The starting design was a 92-residue minibinder against a radical SAM protein, shown here as a stretch that may be only one domain of it. Both chains are numbered from the first residue shown.

Target sequence: MDGVKVSIKAYTDDIHRYYTGKSNKRVLKNFKRIYEEGIKLSTETVFIPGCVDVIEIRKIAEFISSVDENIPLRIDAYWPVSCDDWRAPTREEVLSAVKEARKYLNNVSFIAGDESTEGR

Starting design: MSARERELLRVLALLMRMVEDALLDPDIDPSDIDFGGLEYTNSDGNTIAVRPVPSDDPSVVIYEITVRVNGRIYEYLFIKRDGVLYRYFRPV

Here is the predicted structure of the unmutated complex.
């Protein structure tokens, strides 16, 4: 698909700073600027249980829909690749976030994560 | 120049301005900026990606825009050091 893909790691600035160490203000501002230039947008975010969870994903979906409800959002399951204390979500947890996001957006997809066992 | 080539150049110019504006904004700490991993792709397989480049010097902030078009790779480097923005371009 032609366009710019933007990673919106969180809508709430404090959560974004906790997750990334950086503010999301430029992410949100630049998202709107790209849209205003007539450039197609798509988005992605990572579902992290206890961090970027269903409530936060709802806020992300509401923000995107305030710009254009037809902008795609892909919700990826968090995959532990470091010594972080975060766990991978279950498929059911990701689907709950997808269901919530679909209340606001017409195009929500997901990657539920690897079906492999712990330790891959 | 085709419509797709015009869009590619327009997106590149926009992304370059966004990086420059953020790095030159006197009210924003350049090290506190996240661009959201901006990645443009079109149906010809051309891409433009913005990414941070790690620096050993915490007072230096580096961003790279990589353009892939017609099998060629071009890199634009934006380096903020001591309040001054430096720009470099090269084919890779």

The binder sat on the target in three stretches. Its first helix lay against target helix residues N30, R33, I34 and E37, with L14 and M18 packed among them and V11 against I39. The loop that followed crossed near target residues H16, R17, K22 and R26, where D25, D32 and D34 formed salt bridges. Its first strand then ran beside the target strand from G3 to S7, paired backbone to backbone.

All of this, structures and binding verdicts alike, comes out of prediction; none of it was measured. Each step below made one or more swaps in the working design, meaning the best version so far. Try guessing each result from the old contacts before reading on.

The first step was F35A + N42D. F35, in the loop, lightly touched the target's V27 and N30, while N42, on strand 1, brushed its D2. F35A + N42D probably impairs binding, and the predicted drop was large, so the working design stayed as it was. The model found no reliable placement for either new residue, so there were no new contacts to read. One plausible cost is that aspartate put a negative charge near D2, which is also negative.

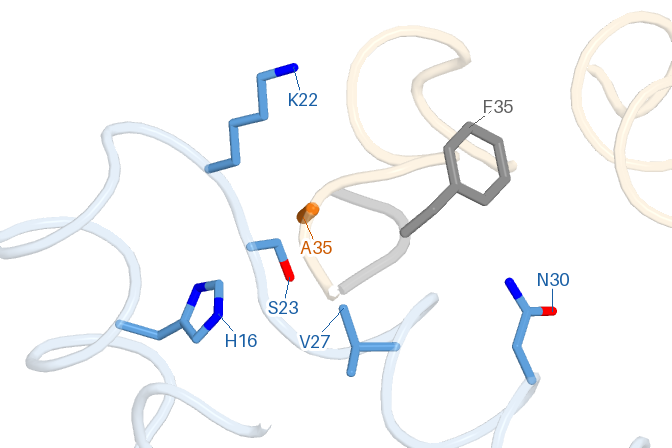
F35A, with the old side chain in gray, the new one in orange and target residues H16, K22, S23, V27 and N30 in blue. These views use one predicted model apiece and draw its polar contacts as dashes; a bond that most other predictions lack is treated as absent in the text.

Next came L14I + F35Y + L38I. On the helix, L14 packed on the target's R33, I34 and E37; in the loop, F35 grazed V27 and N30, and L38 packed on V4. L14I + F35Y + L38I is predicted to be binding-neutral, and the working design was kept. I14 moved to E37 and I39, Y35 to R26, and I38 to N30. D34 gained a backbone pairing with S23, while D32 lost its side-chain hydrogen bond to S23's backbone. The new side chains were close in size to the old, which may be why little changed.

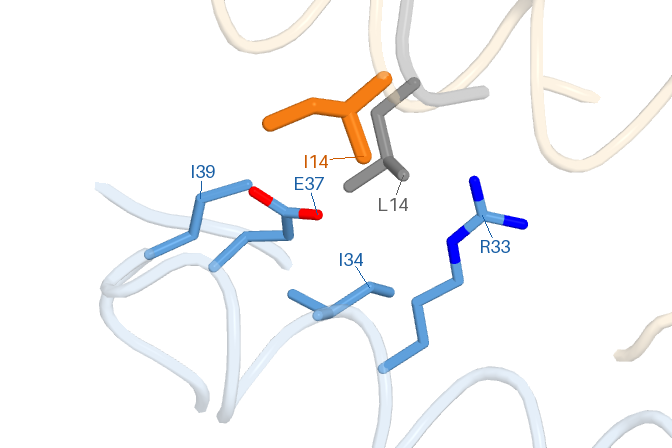
L14I beside target residues R33, I34, E37 and I39.

The next step paired R4Y, on the helix, with D32T, in the loop. R4 made a salt bridge with the target's D2. D32 made one with the target's R17, and also bonded to S23 through both its backbone and its side chain. Once R4Y + D32T is made, the binder is predicted to grip the target more loosely than the working design does, so neither swap was kept. Y4 found no steady contact, and T32 held only the backbone pairing with S23. Neither new side chain carries a charge, which probably explains the two missing salt bridges, though not how much each one cost.

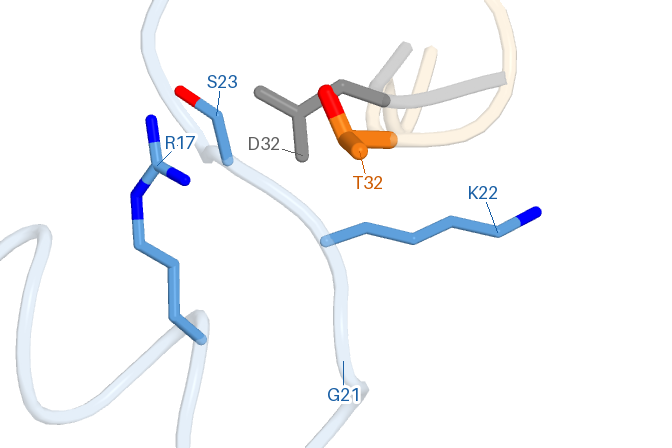
D32T beside target residues R17, G21, K22 and S23.

R17E + T41S followed. The binder's R17, on the helix, sat close to the target's R33, positive beside positive. T41, on strand 1, paired backbone to backbone with G3. What the R17E + T41S variant does to binding, relative to the working design, is improve it, according to the model, and both swaps were carried forward. E17 formed a salt bridge with R33, and S41 kept the pairing with G3. Trading a likely repulsion for an attraction is the readiest explanation, though T41S was not tested apart from it.

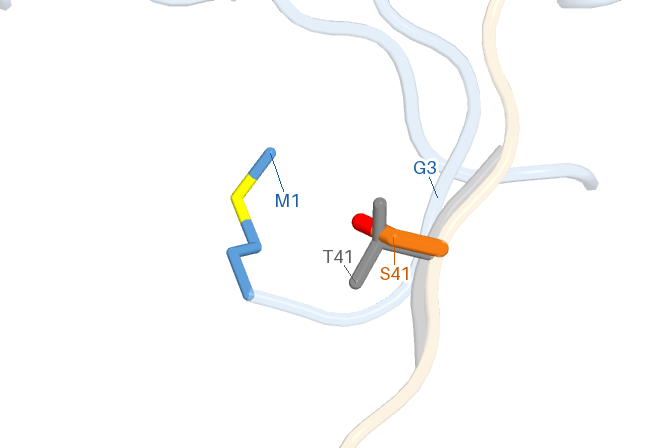
T41S beside target residues M1 and G3.

M18Q + G36M came next. M18, on the helix, packed on the target's N30, R33 and I34, and G36, in the loop, paired its backbone with S7. The predicted binding call for M18Q + G36M against the target is a loss, and a large one; the working design was unchanged. Q18 hydrogen-bonded to N30 but no longer packed on R33 or I34. M36 made no steady contact, G37 took over the pairing with S7, and D32 lost its side-chain bond to S23. Polar glutamine is probably a poorer partner for greasy I34, but M36 may have done as much harm.

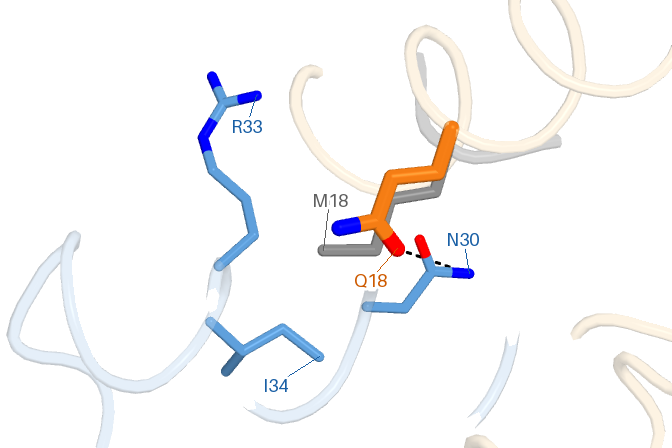
M18Q beside target residues N30, R33 and I34.

The following step was L38W + S41Q. L38, in the loop, lightly touched the target's V4, K5, V6 and I34, and S41 held the backbone pairing with G3. Judged against the working design, the L38W + S41Q variant's predicted hold on the target is much looser, and it was set aside. Yet W38 packed on V4, V6, V27, N30, F31 and I34, D25 packed on R26, and Q41 kept its pairing. What went missing was G36's pairing with S7 and D32's side-chain bond to S23. Tryptophan's bulk may have cost the loop more than its new contacts returned.

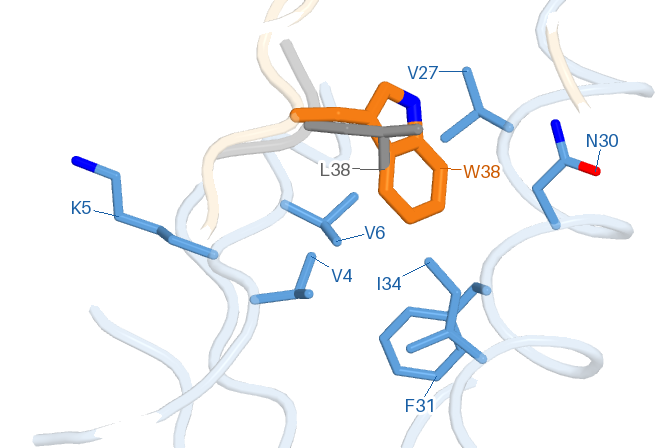
L38W beside target residues V4, K5, V6, V27, N30, F31 and I34.

Then came E17R + S31D + S41R. E17 held its salt bridge with the target's R33, S31 in the loop grazed K22, and S41 paired with G3. E17R + S31D + S41R probably impairs binding, by the model's estimate, so the working design kept its old residues. The binder's R17 was again beside R33 with a matching charge. D31 gained a backbone hydrogen bond to K22, R41 kept the strand pairing, and R10 picked up a salt bridge with E37. The restored clash of charges is the likeliest cost, though three swaps arrived together.

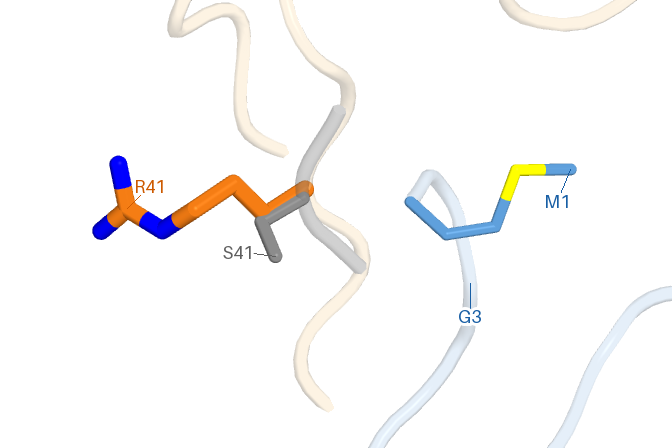
S41R beside target residues M1 and G3.

R10G + D25E was next. R10, on the helix, used its side chain to hydrogen-bond the backbone of the target's E37, and D25, in the loop, made a salt bridge with R26. R10G + D25E is a predicted loss for binding, and was not kept. E25 preserved the salt bridge, but G10 touched nothing steadily, and D32 lost its side-chain bond to S23. Glycine has no side chain with which to replace arginine's bond, a likely part of the loss.

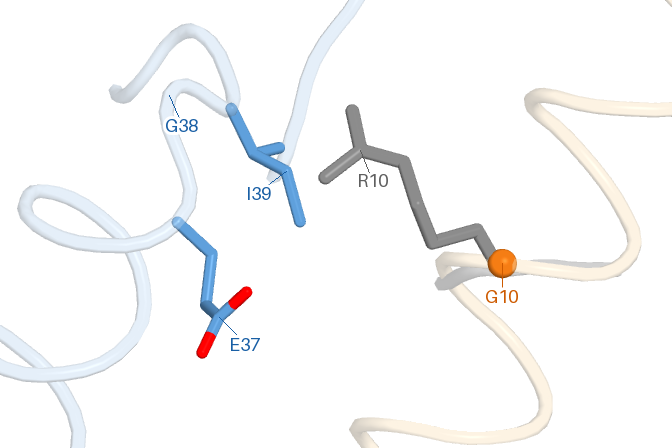
R10G beside target residues E37, G38 and I39.

The next step stayed on the helix with R10K + V11S + D21E. R10 bonded to E37's backbone, V11 packed on the target's I39, and D21 lightly touched R26. Once R10K + V11S + D21E is made, the binder is expected to grip the target more loosely than the working design does, so the three were dropped. K10 kept the bond and also packed on E37, and E21 gained a salt bridge with R33, but S11 only grazed I39. Small, polar serine suits a greasy neighbor poorly, which makes V11S a suspect, not a proven cause.

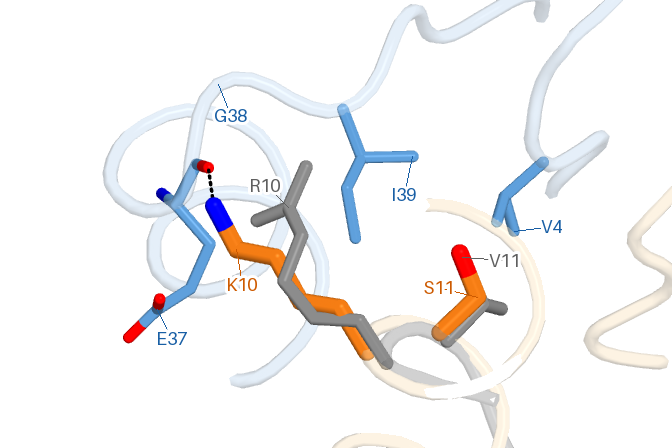
R10K and V11S beside target residues V4, E37, G38 and I39.

R4I + N42Y returned to the area around the target's D2, which R4 touched lightly from the helix and N42 packed on from strand 1. What the R4I + N42Y variant does to binding, relative to the working design, is reduce it, with a large predicted drop. The working design stood. Neither new residue had a trustworthy placement, so the contacts cannot explain the result. Isoleucine does lack the positive charge that could attract D2.

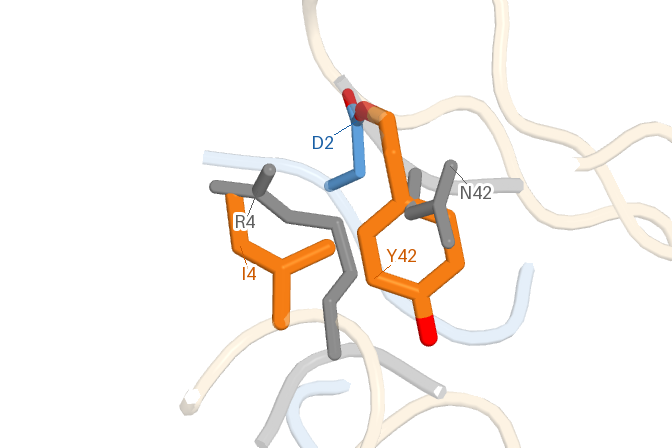
N42Y and R4I beside target residue D2.

R10E + D32L came after that. R10 bonded to E37's backbone, while D32 held its salt bridge with the target's R17 and both its bonds to S23. The predicted binding call for R10E + D32L against the target is a loss, and the swaps were discarded. E10 sat close to E37, negative beside negative. L32 kept only the backbone pairing with S23, though D34 gained one there too. Charge probably explains much of this: the wrong sign at position 10 and none at 32.

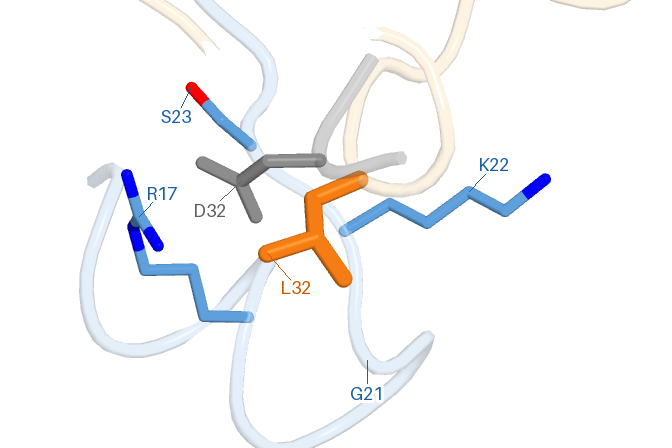
D32L beside target residues R17, G21, K22 and S23.

The next step was S31W + I33R + E39T. In the loop, S31 grazed the target's K22 and I33 packed on R26. On strand 1, E39 paired with K5 through its backbone and also made a salt bridge with it. Judged against the working design, the S31W + I33R + E39T variant's modelled hold on the target is looser, and nothing was carried forward. W31 still only grazed K22, as did R33, which left R26. T39 kept the backbone pairing but not the salt bridge, and D32 lost its own with the target's R17. Uncharged threonine cannot replace glutamate's attraction to K5, a probable share of the cost.

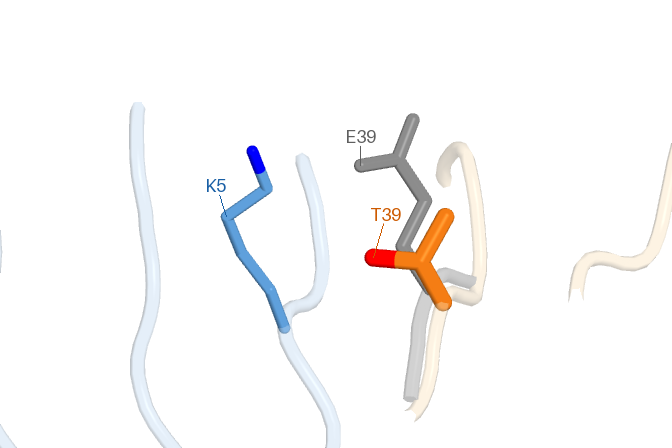
E39T beside target residue K5.

L15F + V69Y changed two residues with no steady contact to the target, L15 on the helix and V69 on strand 3. L15F + V69Y probably improves binding, the model suggests, and both joined the working design. F15 now packed on the target's V4, and R10 added a salt bridge with E37, while Y69 still touched nothing. The larger aromatic ring covering greasy V4 is a reasonable explanation, though V69Y's share is unknown.

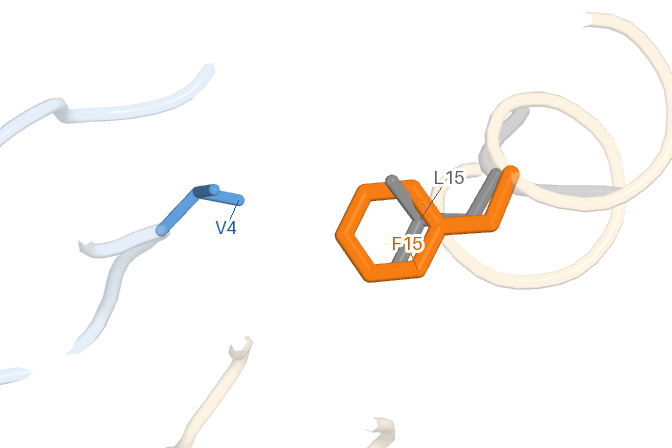
L15F beside target residue V4.

F15L + G36F followed, with F15 packed on V4 and G36 pairing its backbone with S7. F15L + G36F is a loss for binding, predicted to be large, and the working design kept both old residues. L15 had no steady contact. F36 packed on K9, and G37 took up the pairing with S7. Salt bridges from R10 to E37 and from E39 to K5 disappeared, as did D32's side-chain bond to S23. Losing the aromatic contact with V4 probably hurt, but bulk at position 36 may have hurt too.

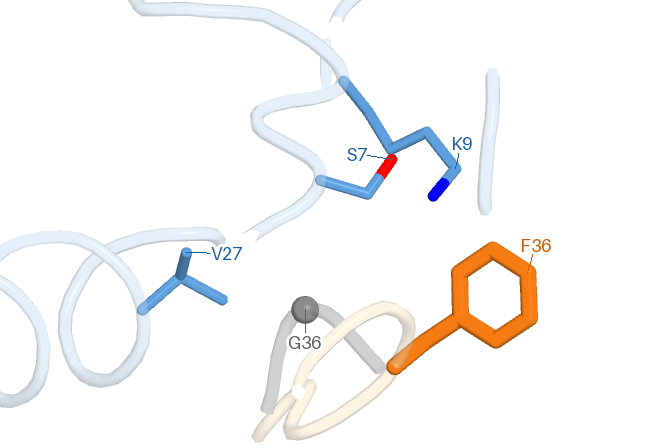
G36F beside target residues S7, K9 and V27.

A22E + D32E + S41Y came next. A22, on the helix, packed on the target's R26; D32 held R17 and S23; S41 paired with G3. Once A22E + D32E + S41Y is made, the binder is predicted to grip the target far more loosely than the working design does, so it was rejected. E22 made a salt bridge with R26, and Y41 kept its pairing. E32 held only the backbone pairing with S23, D34 gained one there, and G36 lost its pairing with S7. Since glutamate has aspartate's charge but is longer, size probably matters at position 32.

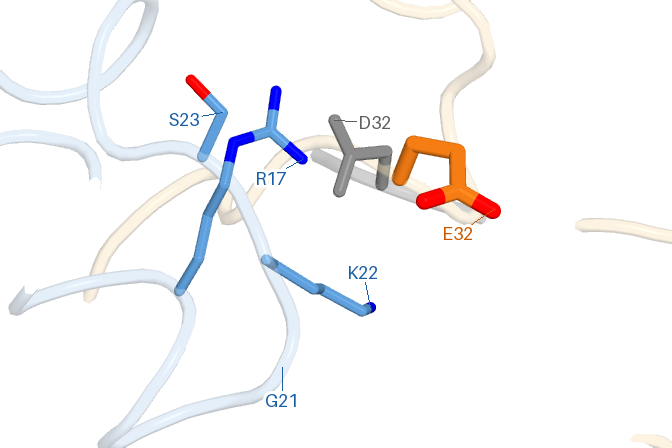
D32E beside target residues R17, G21, K22 and S23.

S43A + R51L + E64A was the next step. S43, in the loop after strand 1, made a backbone hydrogen bond to the target's D2; R51 and E64, on strands 2 and 3, had no steady contact. What the S43A + R51L + E64A variant does to binding, relative to the working design, is improve it, in the model's view, and all three swaps were carried forward. A43 kept the bond, as a backbone contact can when the side chain changes. L51 and A64 still touched nothing, so the contacts do not explain the gain.

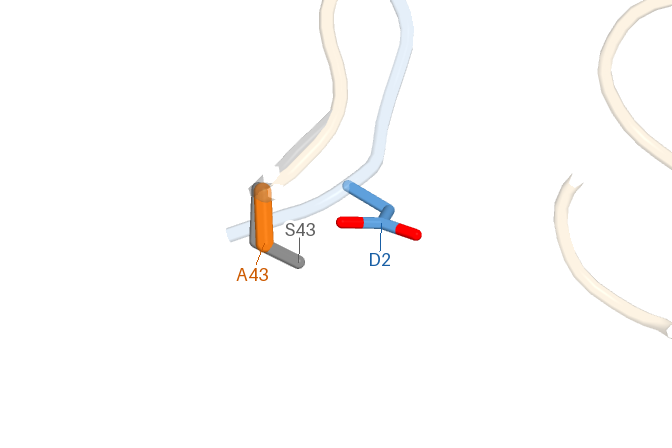
S43A beside target residue D2.

G36F + S41V then tested two residues that both paired with the target strand, G36 with S7 and S41 with G3. The predicted binding call for G36F + S41V against the target is a loss, again a large one, and the working design was left alone. V41 kept its pairing, but F36 lost G36's and only grazed K9. D25 and I33 packed on R26, while D34 left V27 and E39 lost its salt bridge with K5. A bulky side chain where glycine had none is the likelier problem, though S41V came with it.

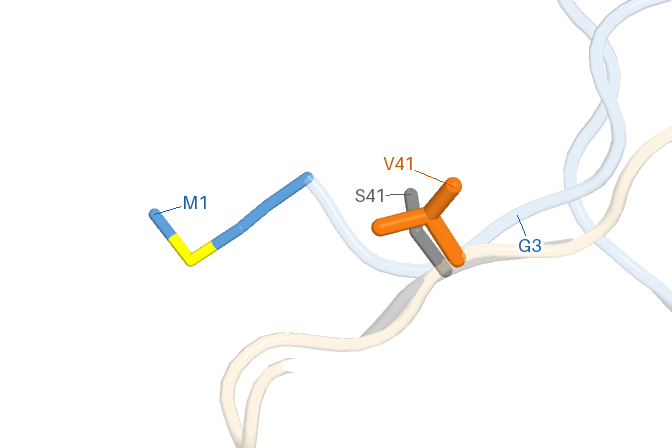
S41V beside target residues M1 and G3.

The best design overall was therefore the one reached with S43A + R51L + E64A, which also carried R17E, T41S, L15F and V69Y. It was predicted to bind far better than the start, with a confidently modelled interface.

Final design: MSARERELLRVLALFMEMVEDALLDPDIDPSDIDFGGLEYSNADGNTIAVLPVPSDDPSVVIYAITVRYNGRIYEYLFIKRDGVLYRYFRPV

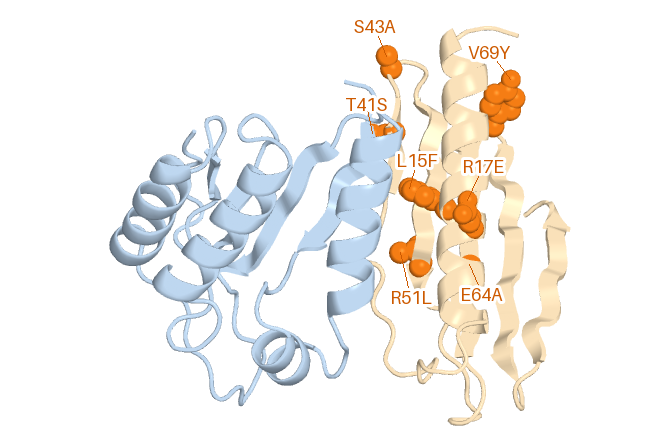
The whole final complex, with the target in pale blue, the binder in pale orange and the side chains that differ from the start as orange spheres.

Taken together, the predictions favor a binder that matches this target's charges and covers its few greasy patches. On the helix, they favor a negative residue at 17 facing R33, and arginine at 10 near E37; glycine, lysine and glutamate there all came in losing combinations. Greasy side chains suit 11, 14 and 18, beside I39 and I34, and an aromatic at 15 can reach V4. Arginine at 4 suits D2.

In the loop, aspartate at 32 looks hard to replace: threonine, leucine and even glutamate lost its side-chain contacts. Glycine at 36 is best left alone, since every variant with a larger residue there fell sharply, though never in isolation. On strand 1, glutamate at 39 answers K5, and serine at 41 served well, while larger residues there appeared only in losing combinations.

The things to avoid are like charges facing each other, bulk forced into the loop, and trust in contact alone, since tryptophan at 38 touched more of the target and still came with a large predicted loss.